# A helical minibinder against the ribosomal maturation protein DarP

The binder covers a mostly helical surface of DarP, the dual-action ribosomal maturation protein from Burkholderiaceae. Charged side chains there surround a patch of aromatic, aliphatic and proline residues. None of these binders has been made or assayed, so all structures and outcomes are predictions.

Target sequence: MPPMTRNSRTSPRNASGFPGQFAPEPAEDDDLPKSKSQKKRDMLALQDLGVELEALPKDRLARVPMPEALADAIRDARRITNHEGKRRQMQFVGKVMRKLDDDEVDAIQRVLEGFKGASKAETAKLHLVERWRELLLADDAALTKFLAEHPASDVQALRNIIRNARKEHEMNKPPRYFRELFQAIKNALESKKAAASDEPQAEPDAEE

Starting binder, 78 residues: DRRYYLRLFARYFRSFARRYADFFSRSKRRRLFRIFLESFREGLAEADDEEERLEAYFEFRSWVRYWFRQGLRKVRRR

Computed backbone of the complex, before any changes:
């Protein structure tokens, strides 16, 4: 049986931390003959890749395997605040992109696709933590279900955290235990994923 | 960026709390807003990277939901 499920497909938009897809359009100045349609599509794809790189957060950009010339061009683009100057610099980024060999472009694309998958997975995990916390605070039976899925969890600690989080709301206190419950759930989910290595985690049905 | 998350949270709180305008006065909702935003600002300051900032946003937005929903349940009890 071949193992096949690998999530390399991602959204090009990060959920809440990054700008949308309103990057400037590439300038059209490639009239060289051959298949004009194919040449134009190839140039636009590389220019779009350059736009994606410039839009990355600094910590993610540092992890992309970029040749020095491309890294310098992207750094320069990020410093420019003038709209016209930035547009011209992004055209230059596109020219540098076209000088990369296929292996270099593929390595960049592979890392970018990995970010998209990780971002989706992280967001899905956070939604699951939210849902479990709501269930645990609302319904005592939910703890039994949670412990069945996370048997390594400390039952007494969780009961104490849940009880005190409910009490914080009643007494209008700062959310100390409410925050602890979030972290306890997150740690349990992360521990299950680490122990299961290849097994995807189950989600409760949260869309009601 | 911290400013982005502060705006996102403020927008979430105002939108969500508006649903409860018939049960909590405008003065009370404004007081709650300051309390929740200050708490979020402190939690956000503890975040070292974008992943931790996103985590803080989810943590605190679900606290807002829980607080108002439990408050409504208490108002509606017979």
């Amino acid at each position: 049986m071949p193992p096949m499920t690998r999530n390399s497909r991602t959204s090009p938009r990060n959920a809440s931390g990054f700008p949308g897809q309103f990057a400037p359009e590439p300038a059209e100045d490639d009239d060289l003959p051959k298949s004009k349609s194919q040449k134009k599509r190839d140039m636009l794809a590389l220019q779009d890749l350059g736009v994606e790189l410039e839009a990355l957060p600094k910590d993610r950009l540092a992890r992309v395997p970029m040749p020095e010339a491309l890294a310098d061009a992207i750094r320069d683009a990020r410093r420019i605040t003038n709209h016209e100057g930035k547009r011209r610099q992004m055209q230059f980024v596109g020219k540098v992109m076209r000088k990369l060999d296929d292996d270099e472009v593929d390595a960049i694309q592979r890392v970018l696709e990995g970010f998209k998958g990780a971002s989706k997975a992280e967001t899905a995990k956070l939604h699951l933590v939210e849902r479990w916390r709501e269930l645990l605070l609302a319904d005592d039976a939910a703890l039994t279900k949670f412990l069945a899925e996370h048997p390594a969890s400390d039952v007494q600690a969780l009961r104490n955290i849940i009880r005190n989080a409910r009490k914080e709301h009643e007494m209008n206190k700062p959310p100390r235990y409410f925050r602890e419950l979030f972290q306890a759930i997150k740690n349990a989910l992360e521990s299950k994923k680490a122990a299961a290595s290849d097994e995807p985690q189950a989600e409760p049905d949260a869309e009601e | 960026d911290r400013r982005y998350y502060l705006r996102l949270f403020a927008r979430y709180f105002r939108s969500f709390a508006r649903r409860y305008a018939d049960f909590f006065s405008r003065s009370k909702r404004r007081r709650l807003f300051r309390i929740f935003l200050e708490s979020f600002r402190e939690g956000l300051a503890e975040a070292d990277d974008e992943e931790e900032r996103l985590e803080a946003y989810f943590e605190f937005r679900s606290w807002v939901r829980y607080w108002f929903r439990q408050g409504l349940r208490k108002v509606r009890r017979r």

Initially, binder helix 3 supplies most of the interface. Its Trp63 lies against target Pro175 and Phe178, Tyr66 against target Leu137, His169 and Phe178, and Trp67 against target His169. Salt bridges flank this aromatic cluster. All substitutions are in the binder, and each variant is compared with the working design, the best so far.

## Helix 3 and its flanks

The first variant changes glycine 43 to methionine and arginine 78 to glutamine, and it scores below the starting design. Gly43, in helix 2, only grazes target Arg179, and the terminal Arg78 has no lasting contact. The variant cannot be placed reliably on the target, so the cause is unclear, and both substitutions are dropped.

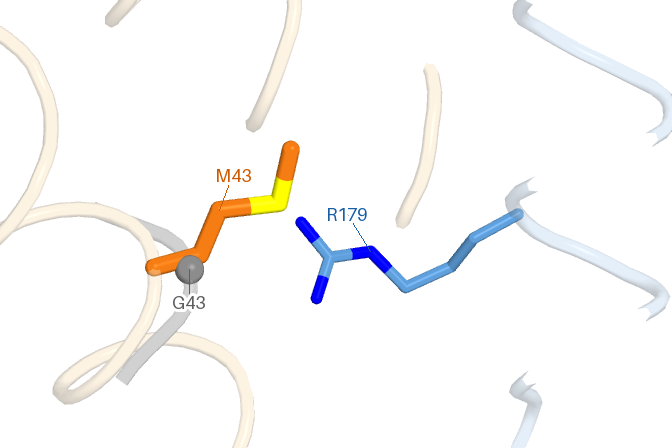
Glycine 43 to methionine, overlaid on the earlier pose near Arg179, with the old side chain gray, the new one orange and target residues blue. In every panel, a dashed line is a polar contact in that particular model; the text follows the consensus of the predictions, so the two can differ.

With phenylalanine 58 to arginine and glutamine 70 to valine, both in helix 3, predicted affinity rises. Arg58 gives up the phenylalanine's packing on target Leu126, His127 and Glu130, while Val70 maintains contact with target His169. The binder shifts, and its Glu59 gains a salt bridge to target Arg133, although it also nears the like-charged Glu130. The new placement may explain the gain, and this variant becomes the working design.

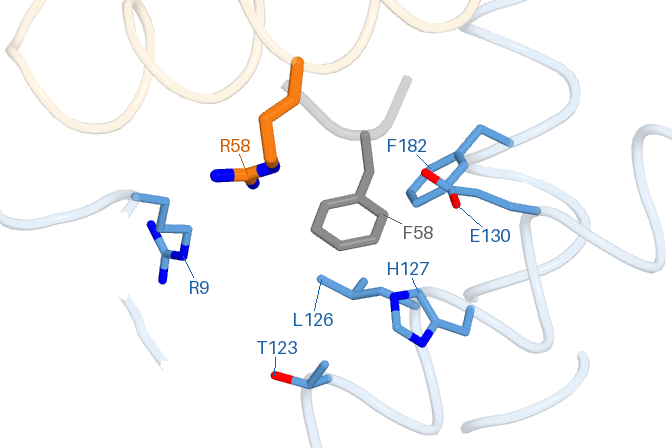
Phenylalanine 58 to arginine, with target residues including Leu126, His127, Glu130 and Phe182.

Tryptophan 67 to tyrosine is predicted to destabilize the complex severely. Trp67 packs against target His169 and hydrogen-bonds to it and to Asn172, whereas the tyrosine variant has no dependable pose. The smaller ring may fill this site less well, and tryptophan stays.

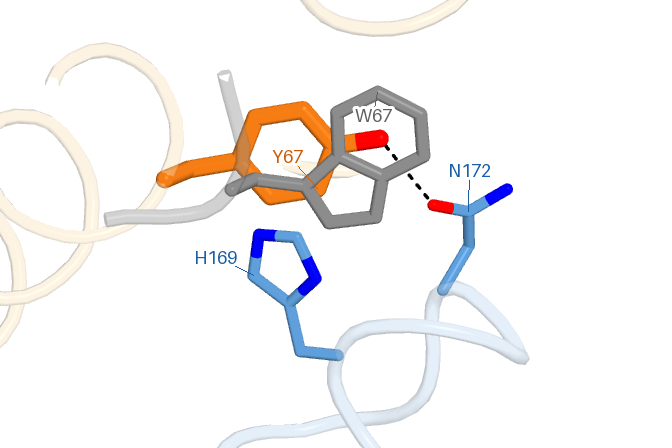
Tryptophan 67 to tyrosine, with target His169 and Asn172.

Glycine 43 to methionine, now with serine 62 to alanine, is predicted to be advantageous. Met43 reaches target Arg179, whose long aliphatic stem suits a flexible nonpolar partner. Ala62 packs on target Phe178 as serine did, but without a hydroxyl to satisfy. Both residues also favor helix formation more than those they replace. Their contributions cannot be separated, and both are carried forward.

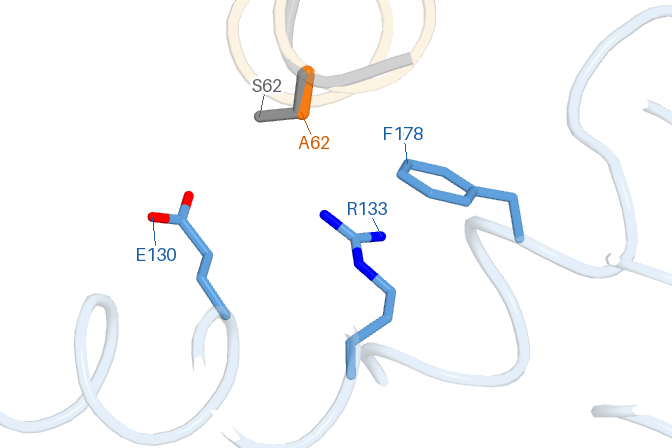
Serine 62 to alanine, with target Glu130, Arg133 and Phe178.

## Helix 2 and the target's proline-containing loop

Predicted affinity falls with isoleucine 35 to arginine and valine 70 to tryptophan. Position 35, in helix 2, trades target Pro174 for Asn172, and Trp70 adds a hydrogen bond to target His169. However, binder Leu32 and Ser39 lose their packing on the loop, and Trp67 loses its hydrogen bond to the His169 backbone. These losses may outweigh the new bond, and the pair is discarded.

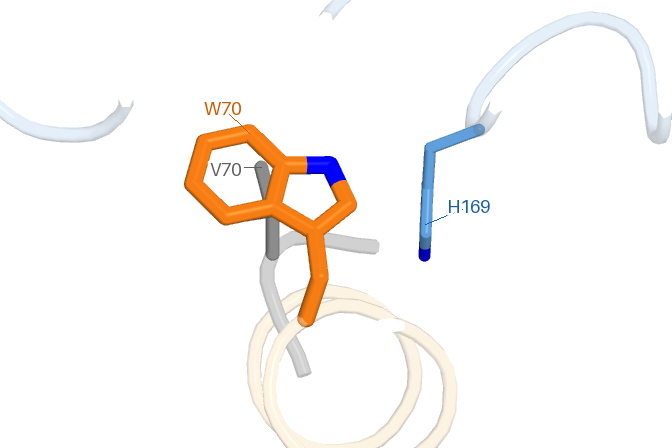
Valine 70 to tryptophan, with target His169.

A variant carrying isoleucine 35 to proline and methionine 43 to aspartate also scores below the working design and is set aside. Asp43 replaces packing on target Arg179 with a salt bridge, but Pro35 no longer reaches target Pro174. Proline lacks the amide hydrogen that a helix needs, so distortion of helix 2 could mask any benefit from the charge pair.

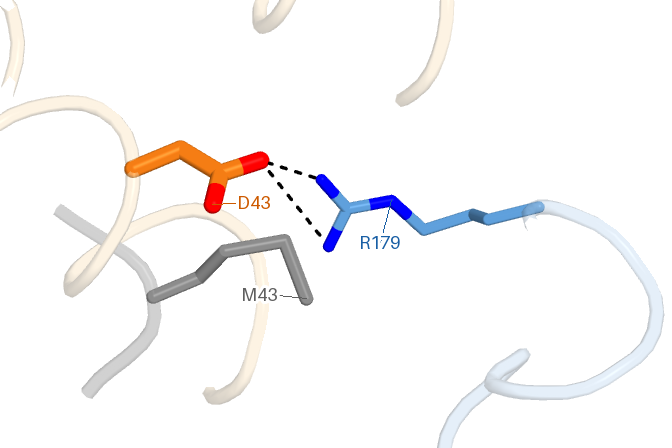
Methionine 43 to aspartate, with target Arg179.

## The helix 3 face near Pro175 and Phe178

Alanine 56 to methionine with phenylalanine 60 to threonine is predicted to be highly damaging. Ala56 only brushes target Arg179 and Phe60 packs on target Pro175, while neither replacement holds a contact. The binder moves, separating its Ser39 from target Pro174 and its Glu59 from Arg179. This wider disturbance may account for the result, and neither substitution is kept.

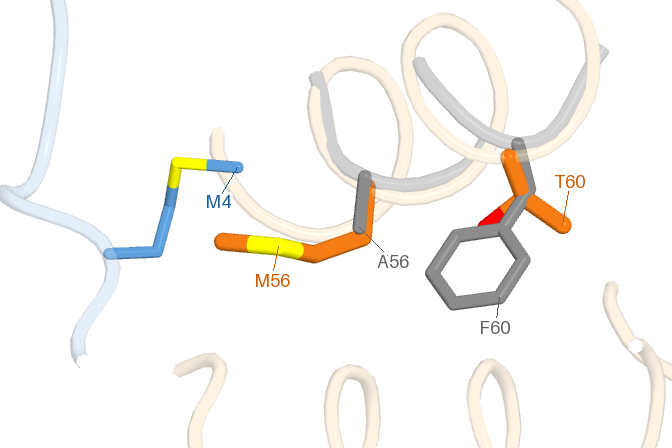
Phenylalanine 60 to threonine and alanine 56 to methionine, with the old binder overlaid on the new pose and target Met4 drawn.

Changing arginine 58 to histidine and phenylalanine 60 to glutamine lowers predicted affinity. His58 loses the arginine's marginal contact with target Leu126, and Gln60 merely grazes target Pro175. In the shifted pose, binder Leu32 leaves target Asn172 and Trp67 loses its bond to the His169 backbone, with no evident compensation. The working design stands.

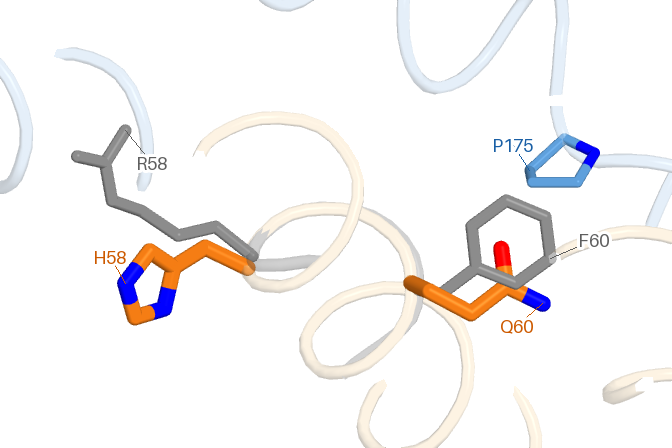
Phenylalanine 60 to glutamine and arginine 58 to histidine, with the old binder overlaid on the new pose near target Pro175.

Alanine 62 to threonine alone causes a steep fall in predicted affinity. Alanine packs on target Phe178, whereas threonine only skims Glu130, Arg133 and Phe178. The binder is displaced, and its Trp67 loses hydrogen bonds to target His169 and Asn172. A β-branched side chain is probably too bulky where the helix approaches so closely, so alanine is retained.

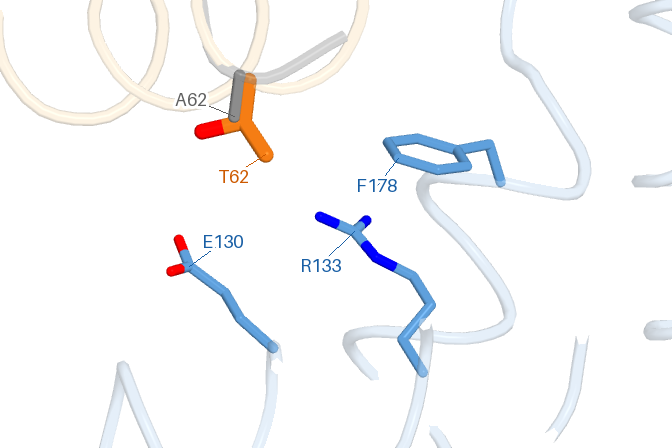
Alanine 62 to threonine, with the old binder overlaid on the new pose and target Glu130, Arg133 and Phe178 drawn.

Phenylalanine 60 to leucine with valine 70 to phenylalanine is predicted to destabilize the complex. Leu60 does not hold target Pro175, while Phe70 touches target Ala138 as well as His169. The pose changes, and binder Leu32 and Trp67 lose interactions with target Asn172. As with tryptophan, a large ring at 70 may unsettle its neighbors, though neither was tried alone. Both substitutions are dropped.

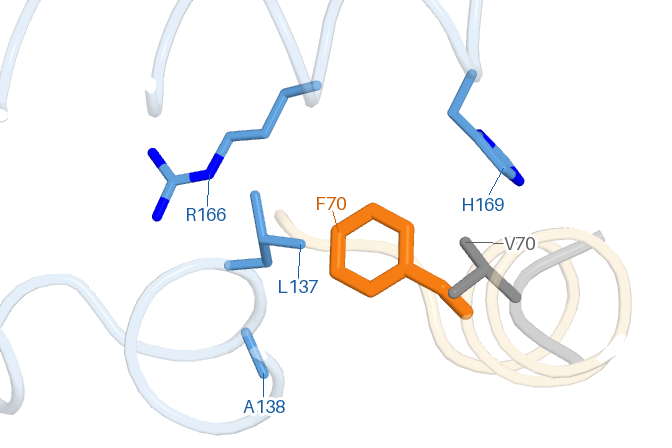
Valine 70 to phenylalanine, with target Leu137, Ala138, Arg166 and His169.

## The margins of the interface

Arginine 58 to phenylalanine with valine 70 to isoleucine scores far below the working design and is discarded. Arg58 has only a glancing contact with target Leu126, and Val70 packs on target His169. The variant yields no reliable pose, so contacts cannot explain why restoring the original ring and adding one carbon at 70 costs so much.

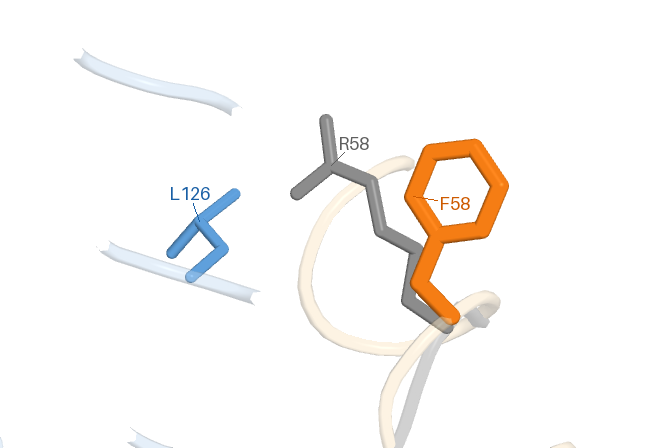
Arginine 58 to phenylalanine, overlaid on the earlier pose near target Leu126.

Predicted affinity declines with phenylalanine 36 to serine, in helix 2, and glutamate 55 to aspartate, in helix 3. The aromatic packing on target Pro174 disappears, as does the glutamate's hydrogen bond to target Gln183. Both replacements are probably too short to reach their partners, and neither is carried forward.

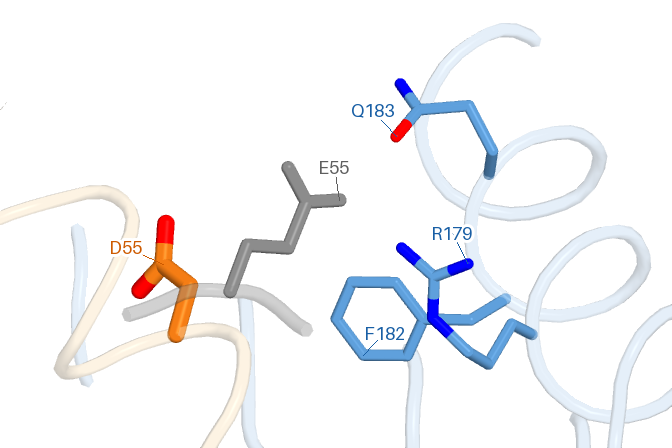
Glutamate 55 to aspartate, with target Arg179, Phe182 and Gln183.

Tyrosine 4 to alanine with lysine 74 to proline is predicted to stabilize the complex. Position 4, in helix 1, has no persistent target contact either way. Pro74, in the loop after helix 3, gives up packing on target His169 and a salt bridge to Glu170, and only brushes Ala138. The binder resettles, with its Met43 reaching target Pro175, Glu46 pairing with target Arg176 and Val70 packing on target Glu134. Proline may help by restraining the tail, although its effect is not isolated. Both substitutions enter the working design.

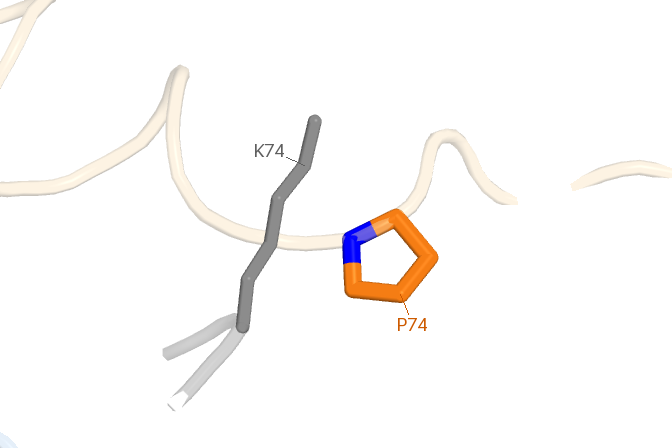
Lysine 74 to proline, with the old binder overlaid on the new pose and no target residue close enough to draw.

## Beside His169 and Pro175

In this background, tryptophan 67 to tyrosine is predicted to be very damaging. Tyr67 reproduces the packing and hydrogen bonds with target His169 and Asn172, but the binder shifts and its Met43, Glu46 and Trp63 lose contacts. Local interactions do not explain the penalty; the larger indole may help set the overall placement. Tryptophan is retained.

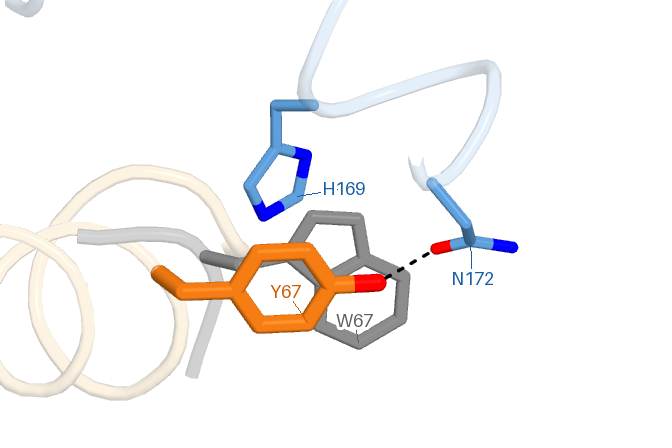
Tryptophan 67 to tyrosine, with target His169 and Asn172.

Phenylalanine 60 to glycine raises predicted affinity and is adopted. Packing on target Pro175 is lost, the pose shifts, and binder Glu46 switches its salt bridge from target Arg176 to Arg179. Removing the side chain may leave room for this arrangement, though the contacts explain the gain only partly. The Pro175 contact is evidently dispensable here, so its loss alone is unlikely to explain the earlier variants at 60, each of which carried a second substitution.

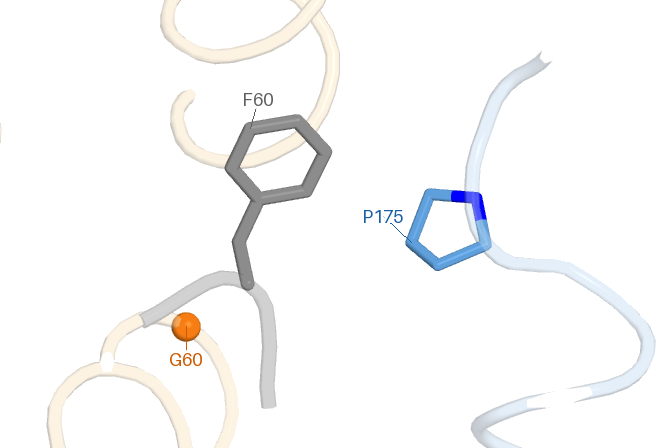
Phenylalanine 60 to glycine, with target Pro175.

## The assembled interface

The glycine 60 variant is the best design overall. It scores far above the start, and its interface is predicted with confidence.

Final binder: DRRAYLRLFARYFRSFARRYADFFSRSKRRRLFRIFLESFREMLAEADDEEERLEAYREGRAWVRYWFRVGLRPVRRR

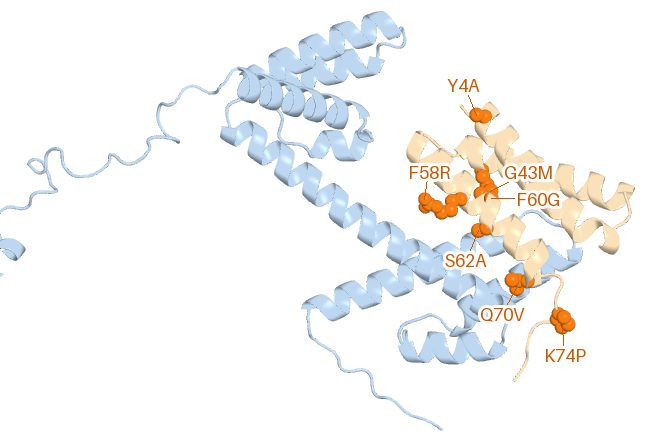
The whole final complex, with the target pale blue, the binder pale orange and side chains that differ from the start as orange spheres.

The predictions favor an aromatic center on binder helix 3: Trp63 on target Pro175 and Phe178, Tyr66 on target Leu137, His169 and Phe178, and Trp67 on His169. Of these, only position 67 was varied, and tyrosine is strongly disfavored there. Nearby, they favor compact side chains, with glycine at 60, alanine rather than threonine at 62, and valine at 70.

Around this center, the preferred model places nonpolar binder Leu32 and Ile35 on target Asn172, and Met43 on the target's Arg179. Acidic binder Glu46 and Glu59 pair with target Arg179 and Arg133. In the tail following Pro74, binder Arg76 and Arg77 pair with target Asp139 and Asp140.

On the weaker evidence of paired substitutions, the predictions argue against enlarging position 70, restoring phenylalanine at 58, placing proline within helix 2, or shortening Phe36 and Glu55. They also caution against adding a hydrogen bond or salt bridge at the expense of the surrounding fit.